Biochemist: The target is a bacterial methylated-DNA-[protein]-cysteine S-methyltransferase DNA binding domain-containing protein.

Target sequence: MQPFTRAVIEQIKSIPPGKVMTYGGVAAAAGSPRAARQVVRILHSMSAKYELPWHRVVNAKGEIALHDDESRFLQQSLLEDEGVEIGIGGRIDLAVYGI

Starting nanobody, numbered sequentially: QVQLVESGGGPVEAGGSLRLSCAASGRIFSEGNVAWFRQAPGKEREFLSVLGWTGRIKSIADSVKGRFTMSRDPAKITVYLQMNGLKPEDTAVYYCAAHLPPIHVNYEDESEYPDWGQGTQVTVSS

Backbone model:
Amino acid sequence: MQPFTRAVIEQIKSIPPGKVMTYGGVAAAAGSPRAARQVVRILHSMSAKYELPWHRVVNAKGEIALHDDESRFLQQSLLEDEGVEIGIGGRIDLAVYGI
Amino acid sequence: QVQLVESGGGPVEAGGSLRLSCAASGRIFSEGNVAWFRQAPGKEREFLSVLGWTGRIKSIADSVKGRFTMSRDPAKITVYLQMNGLKPEDTAVYYCAAHLPPIHVNYEDESEYPDWGQGTQVTVSS
């Protein structure tokens, strides 16, 4: 496993319930601040295998960015179960919930 | 360790109907999308349709629209492809495939599906 991929996995695993990170924030914490696209790819390919809390990662606007409507609904439901307040259109207040 | 097992293939006369089954593992059935593809001899694999875990058909190929539909049975943990009005050009190996969240990619692209069954042959005679 590439060192960046391992760092991303570890960073995502560390996001506590009720908090979120952005794709770019994960990339920066994993050592490559311009690699947000790679974080998206890692989440797509590895979330099931490593049981990642993929639902705790959102875009820079605090939005649930998934195009798949049932995946968006599942992510919203999982975050709400953890106490995250989500506005219309899936927008999360990153000042309150972001890390 | 995802297991997808297709069944229900076989010979059928043109104009006939056939229902294929895809037995899916628990997380795929409860959280994932299940798609059907087919591959005729000498052709590339072709997307047919995809069903979400809530029972919603999320996409269907124009080539089978109006003739094929998908459904699911929670009691049997099974996803179905209902094929009506079958034609000889529907002769192919039919595959179920699956992916799990997070899903935000093109449903019709076979490279987006990490999990595949072994396939079931459908042969439509004229």
């Amino acid at each position: 496993m590439q060192p960046f991929t391992r760092a991303v996995i570890e960073q995502i695993k560390s996001i506590p319930p009720g908090k979120v990170m952005t794709y770019g924030g994960v990339a920066a914490a994993a050592g490559s601040p311009r690699a947000a696209r790679q974080v998206v790819r890692i989440l797509h390919s590895m979330s099931a295998k490593y049981e990642l809390p993929w639902h705790r990662v959102v875009n820079a606007k605090g939005e649930i960015a998934l195009h798949d409507d049932e995946s968006r609904f599942l992510q919203q439901s999982l975050l709400e179960d953890e106490g995250v307040e989500i506005g219309i259109g899936g927008r999360i207040d990153l000042a309150v919930y972001g890390i | 360790q995802v297991q997808l097992v297709e069944s229900g293939g076989g010979p059928v006369e043109a104009g006939g109907s056939l229902r294929l089954s895809c037995a899916a593992s628990g997380r795929i059935f409860s959280e994932g999308n299940v798609a059907w593809f087919r591959q005729a001899p000498g052709k590339e694999r072709e997307f047919l349709s995809v069903l979400g875990w809530t029972g919603r058909i999320k996409s269907i190929a124009d080539s089978v629209k109006g003739r094929f539909t998908m459904s699911r049975d929670p009691a049997k943990i099974t996803v179905y492809l209902q094929m009506n009005g079958l034609k000889p050009e529907d002769t192919a190996v039919y595959y179920c495939a699956a992916h799990l969240p997070p899903i935000h990619v093109n449903y019709e692209d076979e490279s987006e599906y990490p999990d595949w069954g072994q396939g079931t042959q459908v042969t439509v005679s004229s």

Structural biologist: The structures and binding effects here are all predictions, and none is measured.

Biochemist: Is N33G, in the binder's CDR1, predicted to strengthen binding?

Structural biologist: No, predicted binding gets weaker. N33 only grazes the target's D68 and E70, yet with glycine there is no reliable pose. Such light contacts don't explain the loss; extra backbone flexibility might.

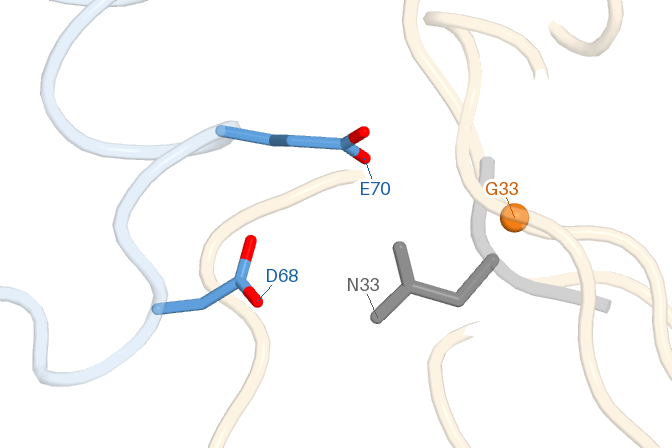
N33G near target D68 and E70, with the old side chain gray, the new one orange and target residues blue. In every panel, a dashed line is a polar contact in that particular model; the discussion ignores those that don't recur across predictions.

Biochemist: Does I103Y, in CDR3, leave the modelled affinity intact?

Structural biologist: Yes, it stays about the same. Isoleucine rests against the target's D68. Tyrosine keeps that contact and adds hydrogen bonds to D68 and S71, but binder K58 loses its salt bridge to target D69. The changes may cancel, and the starting sequence remains the working design.

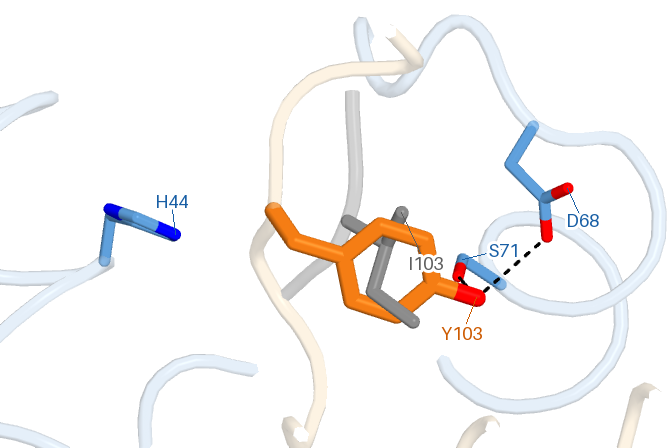
I103Y with target H44, D68 and S71.

Biochemist: Does E31F, in CDR1, favour binding or disfavour it?

Structural biologist: The prediction disfavours it. E31 lies against L74 on a target helix. Phenylalanine might seem a natural partner for leucine, but the variant finds no convincing placement. The ring may be too bulky, or the carboxylate may matter.

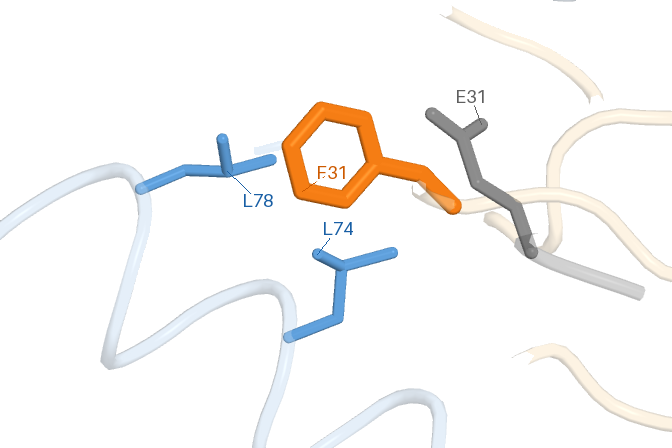
E31F beside target L74 and L78.

Biochemist: Is E31G expected to increase affinity?

Structural biologist: No, a decrease is expected. Glycine removes the side chain that meets target L74, and the pose becomes uncertain. With both larger and smaller replacements faring worse, I infer that glutamate's own shape or charge is useful.

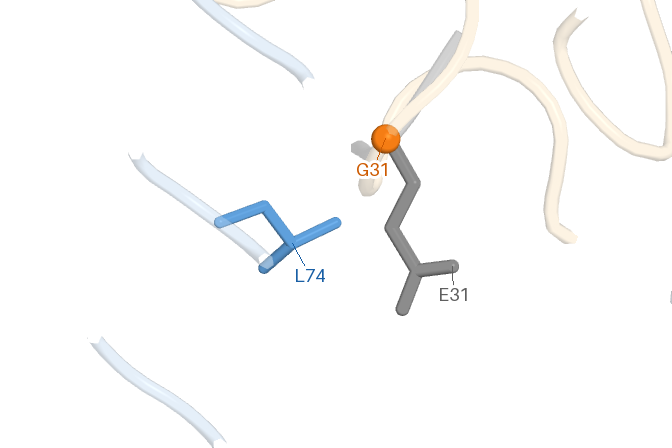
E31G overlaid on the earlier design's pose, next to target L74.

Biochemist: Does W53D, in CDR2, strengthen predicted binding?

Structural biologist: No, it weakens it. The binder's tryptophan sits against E70 and F73 on the target helix, whereas the aspartate variant has no dependable pose. It probably suffers from both losing a broad packing surface and bringing negative charge toward E70.

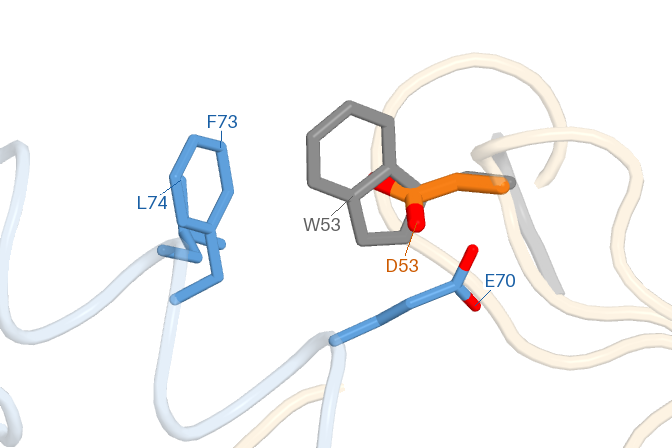
W53D overlaid on the earlier design's pose, with target E70, F73 and L74.

Biochemist: Does L100K/I103V/Y107R, all in CDR3, preserve the computed affinity?

Structural biologist: No, it drops. Originally L100 brushes the target's A48, I103 leans on D68, and Y107 both touches and hydrogen-bonds to D68. The variant cannot be placed with confidence. It adds positive charge and trims a hydrophobic side chain, but I can't blame any one mutation.

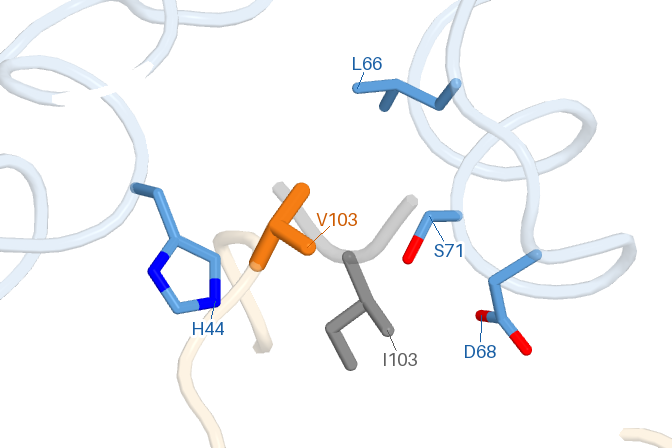
I103V, from the combined variant, with target H44, L66, D68 and S71.

Biochemist: Do the predictions favour or disfavour H104K, in CDR3?

Structural biologist: They favour it, and it becomes the working design. Histidine lies against the target's L66 and H67, while lysine makes no lasting contact. The pose shifts: binder V2 now meets target A48, and binder R27 packs against E51 and hydrogen-bonds to the L52 backbone.

In exchange, binder T54 loses its backbone hydrogen bond to target E70, P101 leaves target L74, and P102 leaves target W54. The benefit seems to come from the new seating rather than from anything lysine grips.

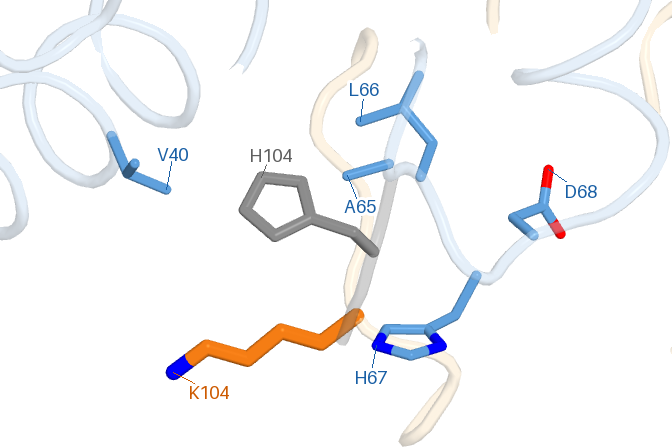
H104K with target V40, A65, L66, H67 and D68.

Biochemist: Should we expect N33H to raise affinity over that design?

Structural biologist: No, little change is expected. Asparagine scarcely reaches target E70, whereas histidine hydrogen-bonds to it. The pose moves again, giving binder W53 and T54 backbone hydrogen bonds to E70 and bringing W53 against S71. However, the contacts that binder V2 and R27 had gained disappear. It looks like an even trade, so N33 stays.

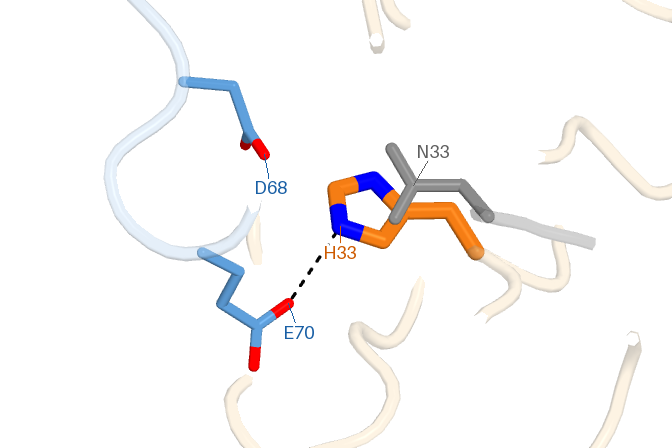
N33H near target D68 and E70.

Biochemist: Is K58H, in CDR2, predicted to tighten binding?

Structural biologist: No, predicted binding is far weaker. K58 forms salt bridges with the target's acidic run of D68, D69 and E70, and with histidine no trustworthy pose emerges. Histidine is shorter and mostly uncharged at neutral pH, so it probably cannot replace those interactions.

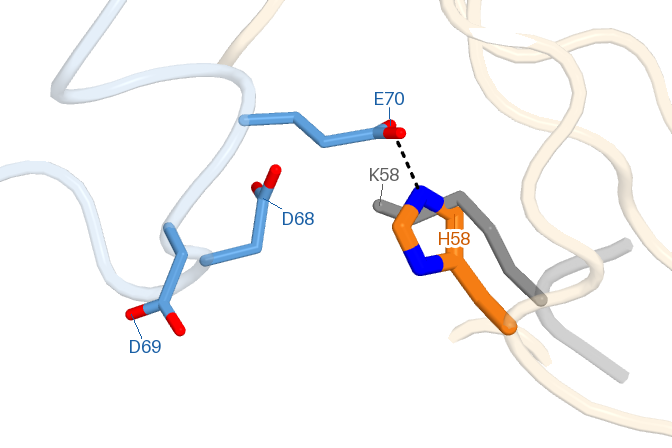
K58H facing target D68, D69 and E70.

Biochemist: Does modelled affinity hold up with G52K/T54D/L100N?

Structural biologist: No, it falls sharply. In the working design's CDR2, G52 just skims target E70, while T54 packs against it and makes a hydrogen bond. In CDR3, L100 covers target S47 and A48. The variant has no credible pose. Crowding at 52, repulsion between the new aspartate and E70, and lost packing at 100 are all possible, but this variant doesn't separate them.

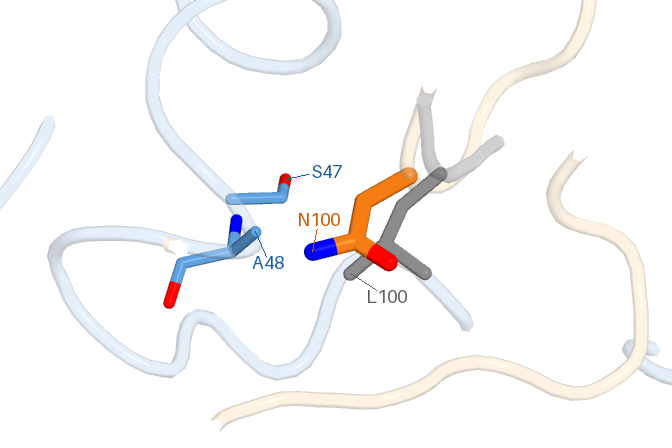
L100N, from the combined variant, overlaid on the earlier design's pose beside target S47 and A48.

Biochemist: Does G52R on its own help binding or hinder it?

Structural biologist: It is predicted to hinder it greatly. Glycine sits at the edge of contact with target E70, and arginine leaves the pose unresolved despite its complementary charge. Both variants with a long side chain here fare badly, which suggests a lack of room.

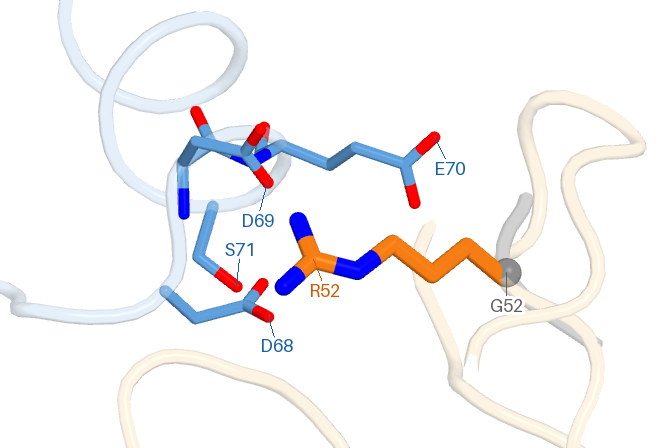
G52R overlaid on the earlier design's pose, with target D68, D69, E70 and S71.

Biochemist: With H104K in place, is E31G expected to increase affinity?

Structural biologist: No, a large decrease is expected. In this design, binder E31 hydrogen-bonds to the target's W54 as well as touching L74. Glycine offers neither side-chain interaction, and the pose is again uncertain. That hydrogen bond may explain why the penalty is steeper than before.

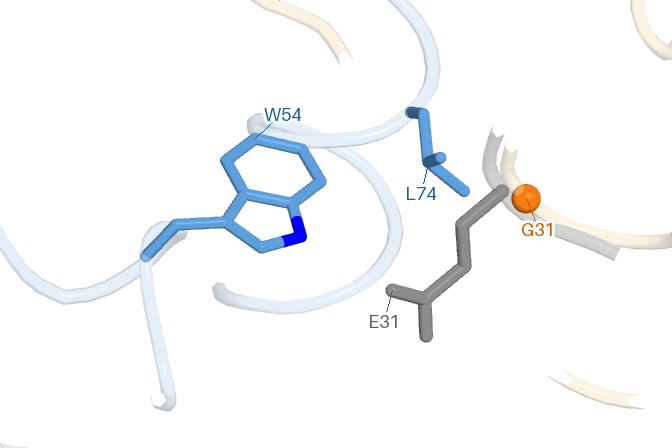
E31G overlaid on the earlier design's pose, near target W54 and L74.

Biochemist: Does the binder's T54S strengthen binding in the model?

Structural biologist: Yes, predicted binding strengthens, and the mutation joins H104K in the working design. Threonine packs against target E70 and hydrogen-bonds to it. Serine gives up the packing, keeps the bond and adds another through its backbone. Perhaps removing the methyl group lets CDR2 settle more comfortably.

Binder K58 also comes to rest on E70, although it loses its salt bridge to D69. Binder R56 loses its bridge to E70, and V105 its contact with D68.

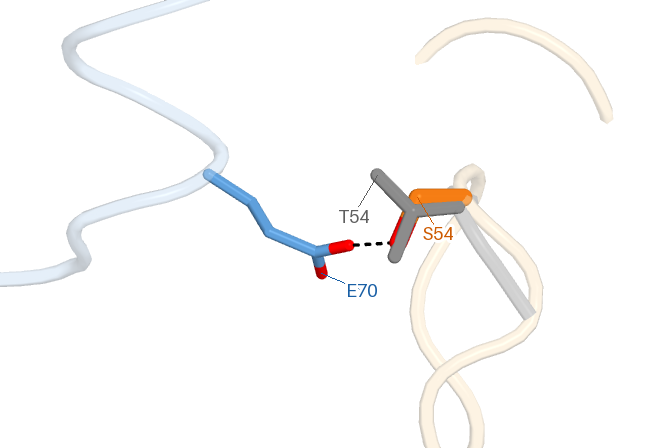
T54S beside target E70.

Biochemist: Does S54W leave the predicted affinity intact?

Structural biologist: No, it drops steeply. Serine's hydrogen bonds to target E70 give way to a variant with no reliable placement. Tryptophan lacks the hydroxyl and is much larger, so this position seems to need a compact hydrogen-bond donor.

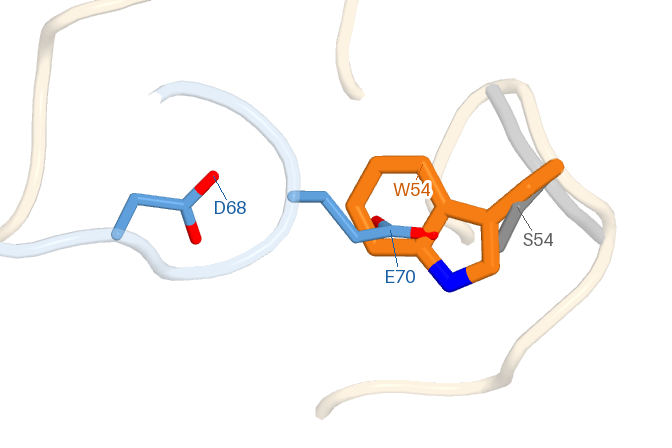
S54W overlaid on the earlier design's pose, with target D68 and E70.

Biochemist: Is K58I favourable or unfavourable for binding?

Structural biologist: Strongly unfavourable, by prediction. Lysine lies along target E70 and forms salt bridges with it and D68. Isoleucine retains the packing but loses the bridges. Taken with K58H, this points to positive charge with enough reach as the important feature.

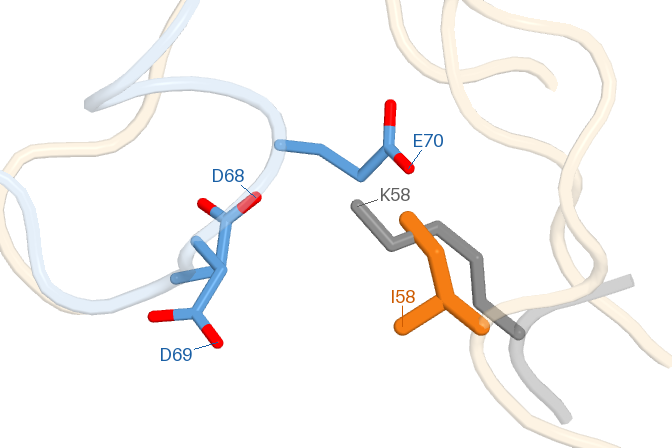
K58I facing target D68, D69 and E70.

Biochemist: Is I28T/P102Q/Y107F, spanning CDR1 and CDR3, expected to increase affinity?

Structural biologist: Yes, an increase is expected, and all three mutations enter the working design. I28 packs against target A48, which threonine only brushes. P102 contacts target V40, L43 and H44, with a backbone hydrogen bond to H44, while glutamine keeps just the H44 packing. Y107 hydrogen-bonds to target D68, which phenylalanine hardly touches.

Elsewhere, binder I103 gains packing against H67, and binder H99 loses it with H44. These mostly reduced contacts don't explain the improvement, and no single mutation can take the credit.

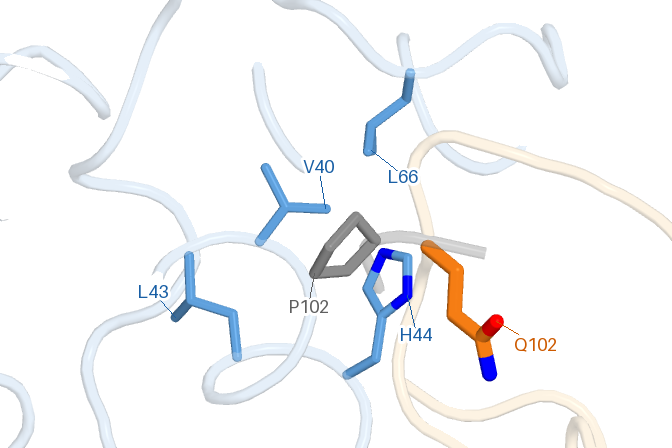
P102Q, from the combined variant, with target V40, L43, H44 and L66.

Biochemist: Is I103T predicted to make binding stronger?

Structural biologist: No, it is predicted to make it much weaker. I103 now nestles among the target's Y23, V40, A65 and H67, with its backbone hydrogen-bonded to H44 and to the H67 backbone. With threonine the pose is in doubt. A smaller, polar residue probably fills this partly hydrophobic site poorly. The earlier tolerance of tyrosine came when this position faced D68 instead.

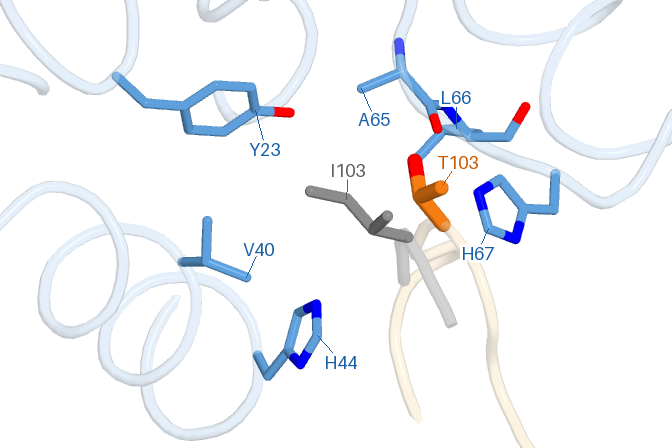
I103T overlaid on the earlier design's pose, among target Y23, V40, H44, A65, L66 and H67.

Biochemist: Which design is best overall?

Structural biologist: The one carrying I28T/T54S/P102Q/H104K/Y107F. It has a confidently modelled interface and is predicted to bind far better than the start.

Its sequence is: QVQLVESGGGPVEAGGSLRLSCAASGRTFSEGNVAWFRQAPGKEREFLSVLGWSGRIKSIADSVKGRFTMSRDPAKITVYLQMNGLKPEDTAVYYCAAHLPQIKVNFEDESEYPDWGQGTQVTVSS

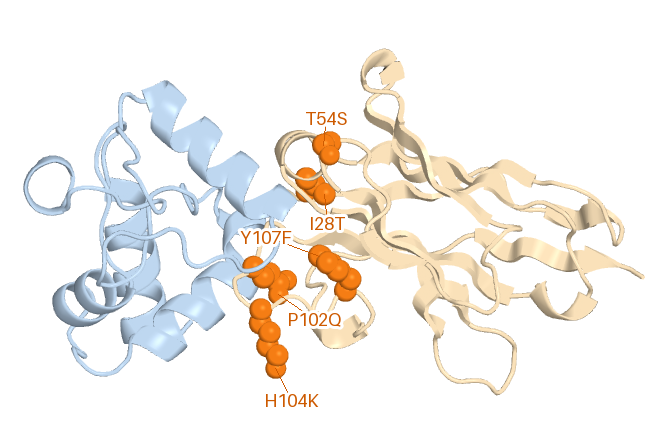
The final complex, with the target pale blue, the binder pale orange and side chains that differ from the start as orange spheres.

Biochemist: What does this target want from a binder?

Structural biologist: Around the target's acidic D68, D69 and E70, the predictions favour positive charge and hydrogen-bond donors from CDR2. That means lysine at binder position 58 and a small hydroxyl at 54, preferably serine, with R56 pairing with D69. Glycine suits 52, and W53 supplies a broad ring against target E70, F73 and L74.

In CDR1, they favour glutamate at 31, against target W54 and L74. In CDR3, they favour hydrophobic isoleucine at 103, among target Y23, V40, A65 and H67, supported by binder L100 on S47 and A48 and P101 on W54 and S71. Lysine at 104 seems to help indirectly, through a pose that brings binder V2 and R27 onto the target.

The predictions argue against bulk at binder 52 or 54, aspartate at 53, loss of charge at 58, glycine at 31 or 33, phenylalanine at 31 and threonine at 103. An added hydrogen bond is not enough by itself, since contacts elsewhere can be lost in exchange.